Student: What is the target, and which site matters here?

Tutor: It is a bacterial toxin of the BrnT family. The modelled site combines hydrophobic loop and strand residues, charged helical residues and the C-terminal tail.

Student: The target sequence is: MFLAWTWDNEKNRTNKCDHGLSFESAQYVFRDLLAVSRPDPYPHEERWQTIGMIGNMTIFVVHTWPDPDPDTGEETGRIISAREATPYERRAYEEGTL

The starting antibody Fv is: VH: QVQLQESGPGLVAPSQSLSITCTVSGFSLTNAHINWVRQPPGKGLEWLGMISFDDKTYYNSALKSRLSISKDNSKSQVFLKMNSLHTDDTARYYCARIRNAALGYWGQGTTVTVSS VL: DIVLTQSPASLSASVGETVTITCRASGNVDDDLAWYQQKQGKSPQLLVYYASKLADGVPSRFSGSGSGTQYSLKINSLQPDDFGSYYCQHRDEEVTFGGGTKLEIK

The two are predicted to dock like this:
Amino acid sequence: MFLAWTWDNEKNRTNKCDHGLSFESAQYVFRDLLAVSRPDPYPHEERWQTIGMIGNMTIFVVHTWPDPDPDTGEETGRIISAREATPYERRAYEEGTL
Amino acid sequence: QVQLQESGPGLVAPSQSLSITCTVSGFSLTNAHINWVRQPPGKGLEWLGMISFDDKTYYNSALKSRLSISKDNSKSQVFLKMNSLHTDDTARYYCARIRNAALGYWGQGTTVTVSS
Amino acid sequence: DIVLTQSPASLSASVGETVTITCRASGNVDDDLAWYQQKQGKSPQLLVYYASKLADGVPSRFSGSGSGTQYSLKINSLQPDDFGSYYCQHRDEEVTFGGGTKLEIK
Repeated sequence: MFLAWTWDNEKNRTNKCDHGLSFESAQYVFRDLLAVSRPDPYPHEERWQTIGMIGNMTIFVVHTWPDPDPDTGEETGRIISAREATPYERRAYEEGTL
Repeated sequence: QVQLQESGPGLVAPSQSLSITCTVSGFSLTNAHINWVRQPPGKGLEWLGMISFDDKTYYNSALKSRLSISKDNSKSQVFLKMNSLHTDDTARYYCARIRNAALGYWGQGTTVTVSS
Repeated sequence: DIVLTQSPASLSASVGETVTITCRASGNVDDDLAWYQQKQGKSPQLLVYYASKLADGVPSRFSGSGSGTQYSLKINSLQPDDFGSYYCQHRDEEVTFGGGTKLEIK
């Protein structure tokens, strides 16, 4: 199943400015075997937090859960924000814990 | 006191299935990623797959059609099954836990010989 | 996807010498590279992670270095217990090991 990511272009631009991290780069976190995901508390849309690694950087990404297109089966999700993981989050990722 | 220990059948006939159990202690499987790695005699290491703390499974794409990984958190056990064995599947089989985003804890391994 | 090529495939060295083993990646791995030691008859043990960080309990005579596609493991003041095989490893969607380097002590 092909997984595709979308985003709001203005959000991507401000995220690059604020965190030095583009969504073009952040989407590759989802190829990381060790990536972990948990529900985000945002009440108005089902969102998830994923912690994983791109290159040698551990990042924290807020995103929607990918939905399959009923005609093609392509799964599409939306990236909302991305930042470098905190030292606590990085340690949890490195140890395989939550 | 993190420990992993593999147990398997030793000798298995070709075309049969292999089942290996990894029993862990000193940590909970709900907080660990467990990998399977094998090593044919005199050869290098080959990754087989992983089961994540939240039960997602990932497999070596070359072997995926023959592999199944599962676990029982309450028994502290992870299971590897491989179908349709060939003599080339003769190897020492290891389970290993992620630490420092690498394979930081290893079991002693168990040798499986596939022979008629 | 990423292929790791280790060299040399084997080498012999005397106690007290310094040796260097290399691992070349087919693409940039951004320091996401680990080294393992496997003493004869034993399980592999993690030596180095993130290209240059020593795992707990590993003597400081071991060091990892490199960037991009080229990485090295250096062993200073070689000890008798250092013989065995050494493997580099990268991880993305799958885990990939190098082919290994066998170190024999003269």

How are swaps judged?

Tutor: Every structure and outcome is a computer prediction, with nothing measured at the bench. Numbering runs sequentially along each chain, and antibody residues are marked heavy or light. Each variant is compared with the parent sequence, the best design so far.

Student: The start has no reliable placement on the target, so its contacts are unknown. What do heavy A101→Y in CDR-H3 and light D32→N in CDR-L1 do?

Tutor: Predicted binding is weaker. With an added ring and one acid fewer, the placement remains too uncertain to suggest why.

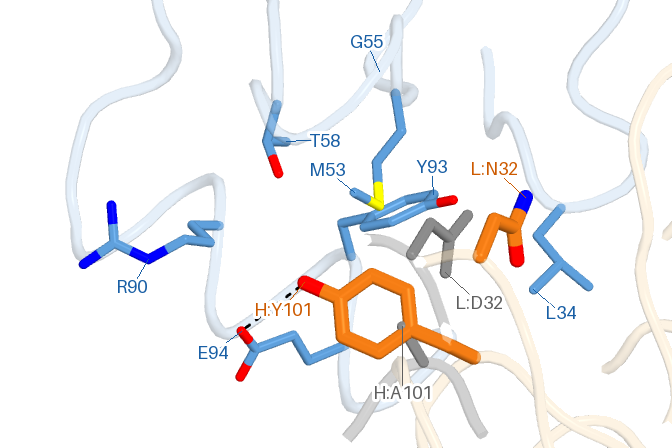
Heavy A101→Y and light D32→N near target L34, M53, Y93 and E94, with old side chains gray, new ones orange and target residues blue. Throughout, dashed lines are the polar contacts of just the one model drawn; only those that persist from model to model count as bonds in the text.

Student: What about heavy I98→Y and N100→R in CDR-H3, with light D92→W in CDR-L3?

Tutor: These bulkier residues lower predicted affinity. There are no trustworthy contacts to interpret.

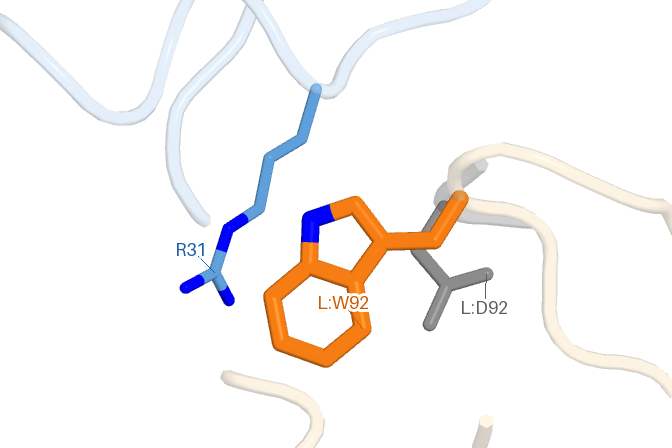
Light D92→W beside target R31.

Student: And heavy N31→H in CDR-H1 with light D31→Y in CDR-L1?

Tutor: Binding is predicted to be weaker. The antibody still has no settled position, so the cause is unclear.

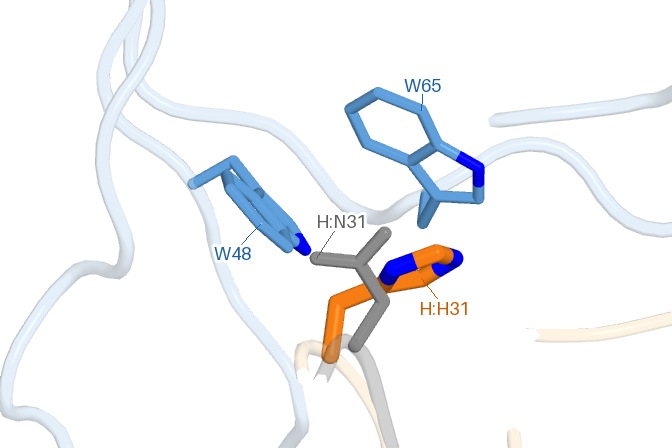
Heavy N31→H near target W48 and W65, with the old binder overlaid on the new pose.

Student: Suppose both CDR3 loops get a valine, through heavy A101→V and light E93→V?

Tutor: Predicted affinity is lower, again without a dependable structure to explain it. The start remains the parent sequence.

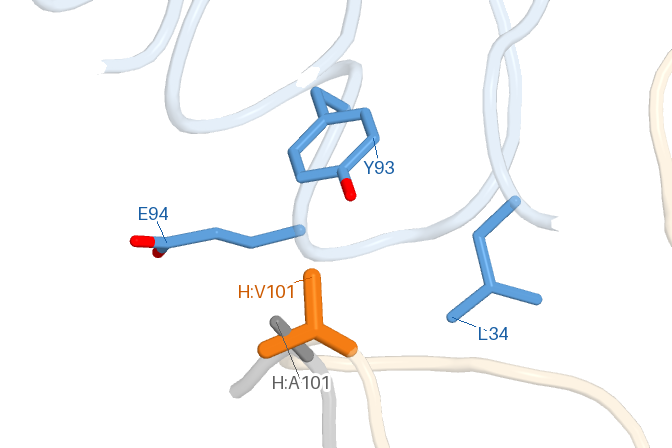
Heavy A101→V near target L34, Y93 and E94.

Student: How do heavy R99→K in CDR-H3 and light D32→T fare?

Tutor: Predicted binding is far stronger, and both swaps enter the parent sequence. A credible complex emerges: heavy K99 forms a salt bridge with target E95, while light T32 grazes target M53 and G55. Lysine may fit better, or removing an acid beside that uncharged patch may help; the effects cannot be separated.

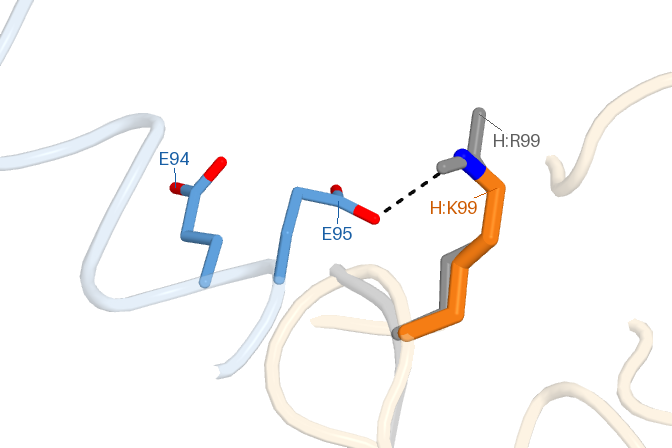
Heavy R99→K beside target E94 and E95.

Student: Heavy N100 hydrogen-bonds through its backbone to target E94 and E95. Light E93 meets target R31 with packing, a backbone bond and a salt bridge. What of heavy N100→D with light E93→D?

Tutor: Predicted affinity drops. Heavy D100 gains a salt bridge to target R91 but sits near the acidic target E94 and E95, while the shorter light D93 keeps only the backbone bond. Repulsion, lost reach or both could be responsible.

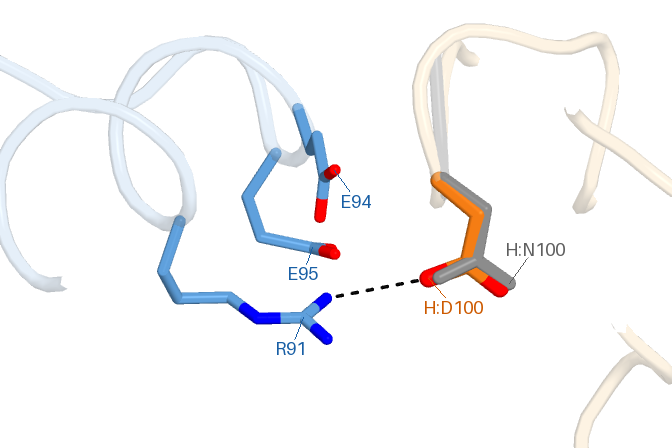
Heavy N100→D among target R91, E94 and E95.

Student: Light T32 only grazes its patch, and light V95 in CDR-L3 just brushes target L33. What happens with light T32→Q and V95→I?

Tutor: Predicted affinity is higher, and both are carried forward. Light Q32 rests against target G55 and hydrogen-bonds to its backbone, while light I95 packs against target L33. The larger side chains probably close gaps.

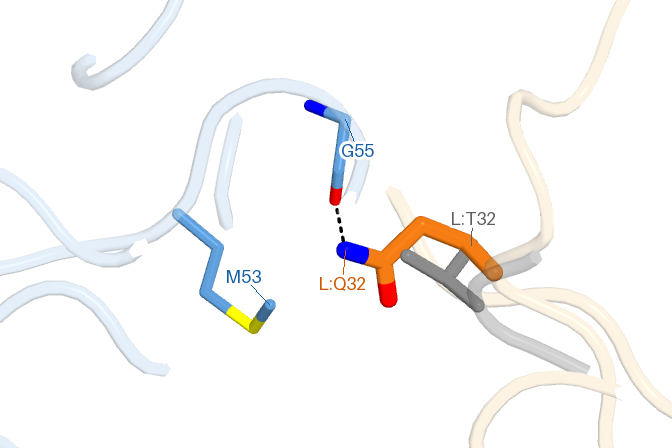
Light T32→Q beside target M53 and G55.

Student: In CDR-H1, heavy A32 shares a backbone hydrogen bond with target G96, and heavy N35 skims target L33. What about heavy A32→D and N35→V?

Tutor: Modelled binding is far weaker. Heavy D32 loses the bond, and heavy V35 makes no consistent contact. Elsewhere, heavy H33 loses its packing with target G96, light R91 its packing with target L33, and light E93 its backbone bond to target R31. Such scattered losses suggest a shift across the interface.

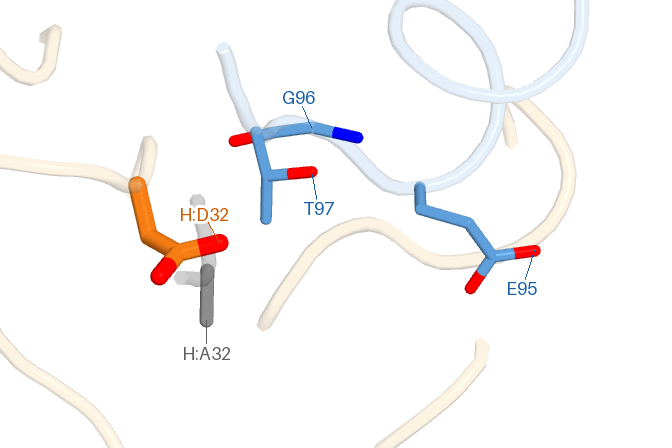
Heavy A32→D near target E95, G96 and T97.

Student: Light R91 in CDR-L3 forms a salt bridge with target D32, lies against target L33 and L34, and hydrogen-bonds to target Y93. Light D31 hardly reaches target N56. What do light D31→E and R91→L do?

Tutor: They weaken predicted binding. Light E31 stays marginal, while light L91 keeps the packing but neither polar interaction, which is the likelier cost.

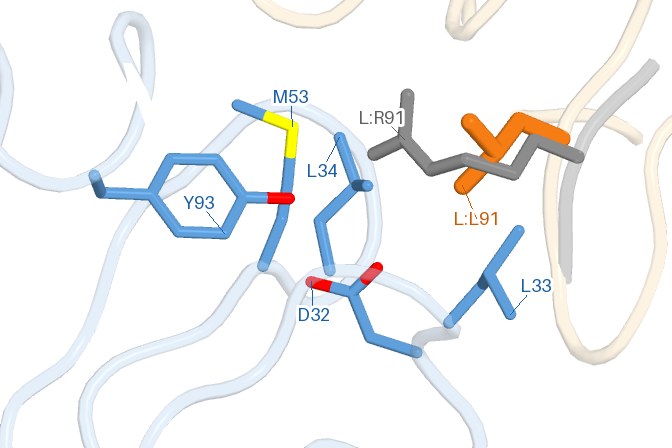
Light R91→L among target D32, L33, L34 and Y93.

Student: Heavy M50 in CDR-H2 lies against target L33 and L34. What if heavy M50→H comes with heavy N35→S, at the position skimming target L33?

Tutor: Expected affinity is lower. Heavy H50 contacts target L33 and bonds to its backbone but loses target L34, and heavy S35 has no stable partner. Heavy H33, heavy W47 and light R91 also lose packing. Flexible, nonpolar methionine may suit these leucines better than a polar ring.

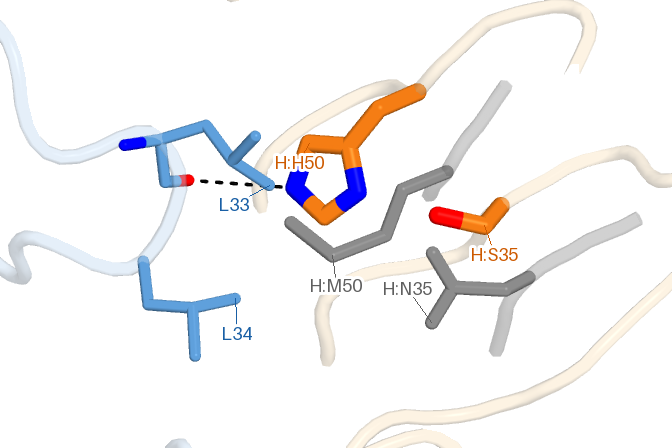
Heavy M50→H and N35→S near target L33 and L34.

Student: Heavy K99 both packs and pairs charges with target E95, and light R91 has its mixed contacts. How about heavy K99→R with light R91→W?

Tutor: Predicted binding comes out weaker. Heavy R99 retains the salt bridge without the packing. Light W91 hydrogen-bonds to target D32 and Y93 and touches target L34 and M53, but gives up the salt bridge and target L33. Either swap could account for it.

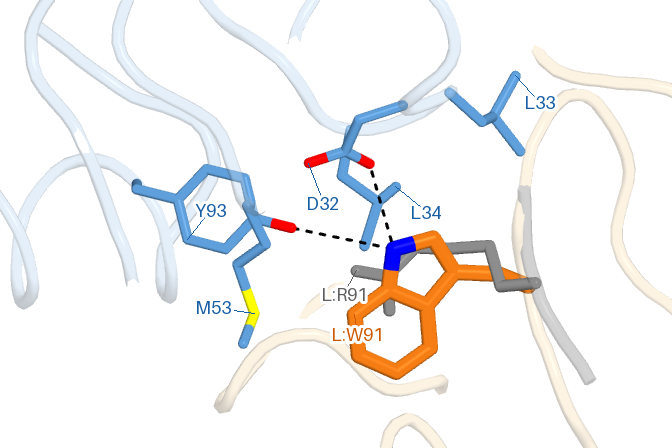
Light R91→W among target D32, L33, L34, M53 and Y93.

Student: Heavy H33 in CDR-H1 rests on target G96, and light E93 now meets target R31 through packing and a backbone bond. What follows from heavy H33→N and light E93→D?

Tutor: Lower predicted affinity. Light D93 actually adds a salt bridge to target R31, but heavy N33 only brushes target L34 and G96. Losing the ring's packing plausibly outweighs that gain.

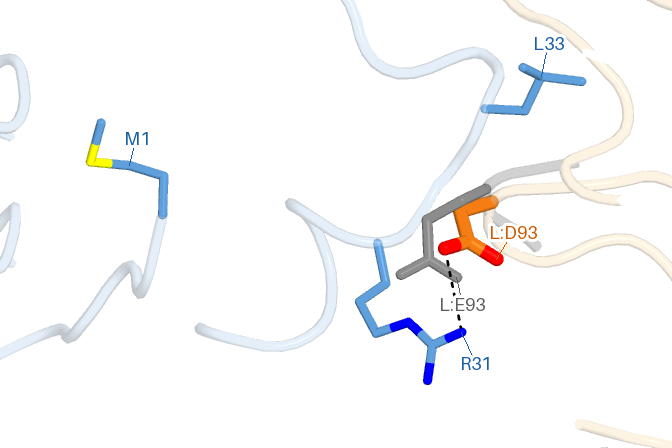
Light E93→D near target M1, R31 and L33.

Student: And light E93→T with heavy N100→S, where the asparagine shares a backbone bond with target E94?

Tutor: Predicted binding is about the same, so the parent sequence stays. The contacts survive, and heavy S100 adds a backbone bond to target E95. Both positions seem to work largely through the main chain.

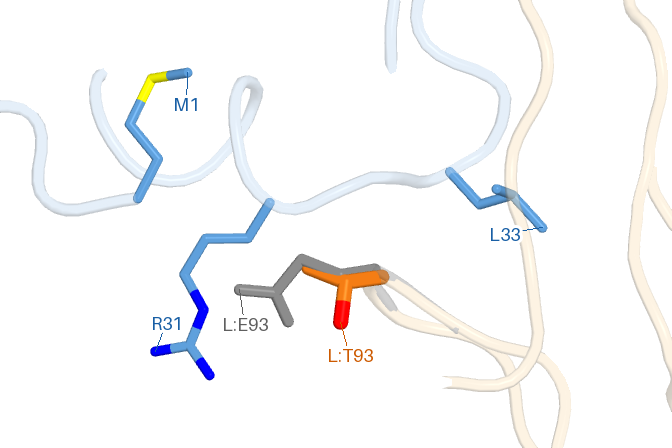
Light E93→T near target M1, R31 and L33.

Student: Light D92 has a backbone bond with target L33, and light D31 is at the fringe by target N56. What about light D31→G and D92→E?

Tutor: Predicted affinity is essentially unchanged, and neither is kept. Light G31 falls out of contact, while light E92 keeps its bond and adds packing and a salt bridge with target R31. That bridge may be worth little, or the swaps may cancel.

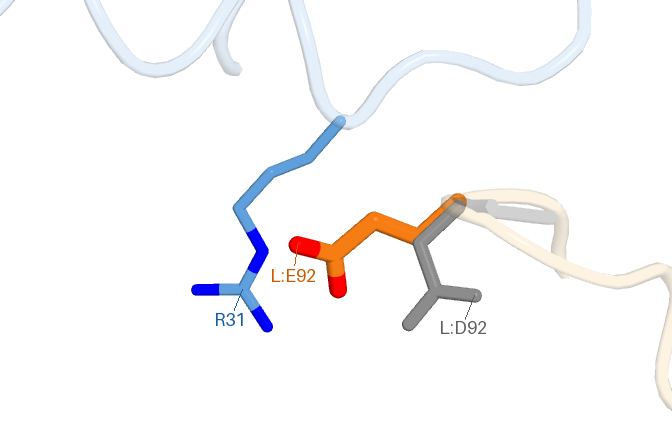
Light D92→E beside target R31.

Student: Heavy A101 sits against target E94 and bonds to it backbone to backbone, as heavy A32 bonds to target G96 and light E93 to target R31. What do heavy A32→S, heavy A101→K and light E93→Q give?

Tutor: Far weaker predicted binding, with no reliable complex left. Perhaps the alanines occupy tight spaces where larger side chains disrupt backbone pairing, but no single swap can be blamed.

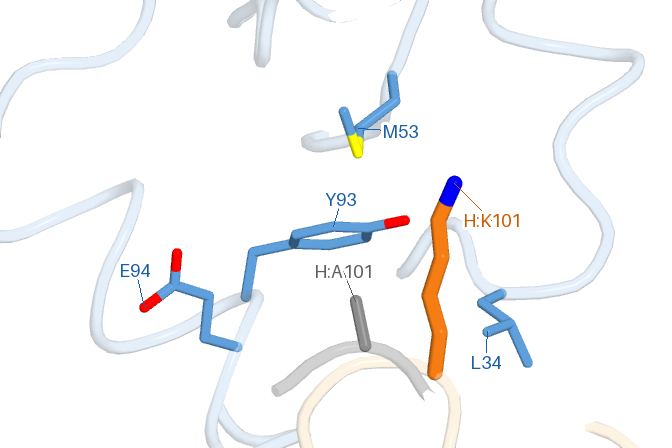
Heavy A101→K near target L34, M53, Y93 and E94.

Student: Heavy F53 in CDR-H2 contacts target V36 and L98, and light Q32 holds target G55. Light Y50 in CDR-L2 touches target M53 and E94, hydrogen-bonding to the latter. What about heavy F53→L with light Q32→H and Y50→I?

Tutor: Predicted binding is stronger, and all three join the parent sequence. Heavy L53 keeps both contacts and adds target G96 and T97. Light H32 preserves the hold on target G55 and adds target M53, which light I50 also touches while releasing target E94. A closer fit probably outweighs the lost hydrogen bond, though no swap is isolated.

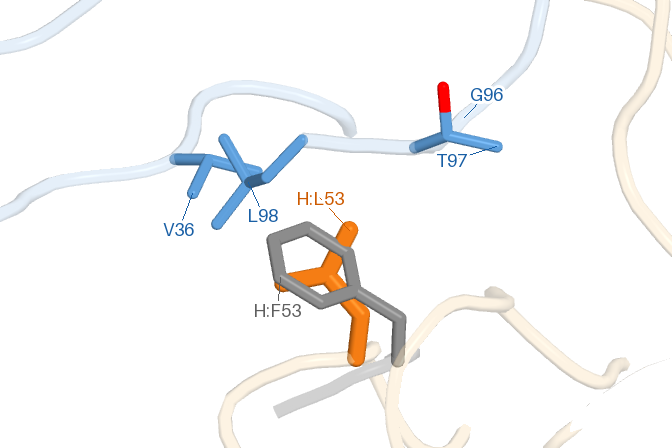
Heavy F53→L among target V36, G96, T97 and L98.

Student: Which design is best overall?

Tutor: That one, with far higher predicted affinity than the start. It carries heavy F53→L and R99→K, plus light D32→H, Y50→I and V95→I.

Its sequence is: VH: QVQLQESGPGLVAPSQSLSITCTVSGFSLTNAHINWVRQPPGKGLEWLGMISLDDKTYYNSALKSRLSISKDNSKSQVFLKMNSLHTDDTARYYCARIKNAALGYWGQGTTVTVSS VL: DIVLTQSPASLSASVGETVTITCRASGNVDDHLAWYQQKQGKSPQLLVYIASKLADGVPSRFSGSGSGTQYSLKINSLQPDDFGSYYCQHRDEEITFGGGTKLEIK

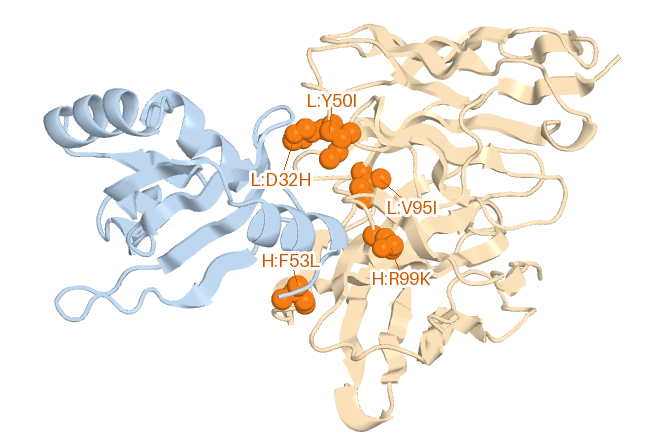
The whole final complex, with the target pale blue, the binder pale orange and side chains that differ from the start as orange spheres.

Student: So what does this target want from a binder?

Tutor: The predictions favor hydrophobic cover for target L33 and L34, supplied by heavy W47, M50, Y58 and I98 and light I95. Around it they favor positive partners for two acids: heavy K99 for target E95 and light R91 for target D32. Aliphatic residues suit heavy 53, against the tail, and light 50, against target M53. Light 32 does best with a side chain that can pack and hydrogen-bond at target G55.

They also favor preserving the backbone bonds, with alanine at heavy 32 and 101 and more freedom at heavy 100 and light 92 and 93. Because the swaps come in groups, the cautions are inferences: avoid enlarging those alanines, placing an acid at heavy 100, removing the charge at light 91, or trading the packing of heavy H33 and M50 for polar contacts.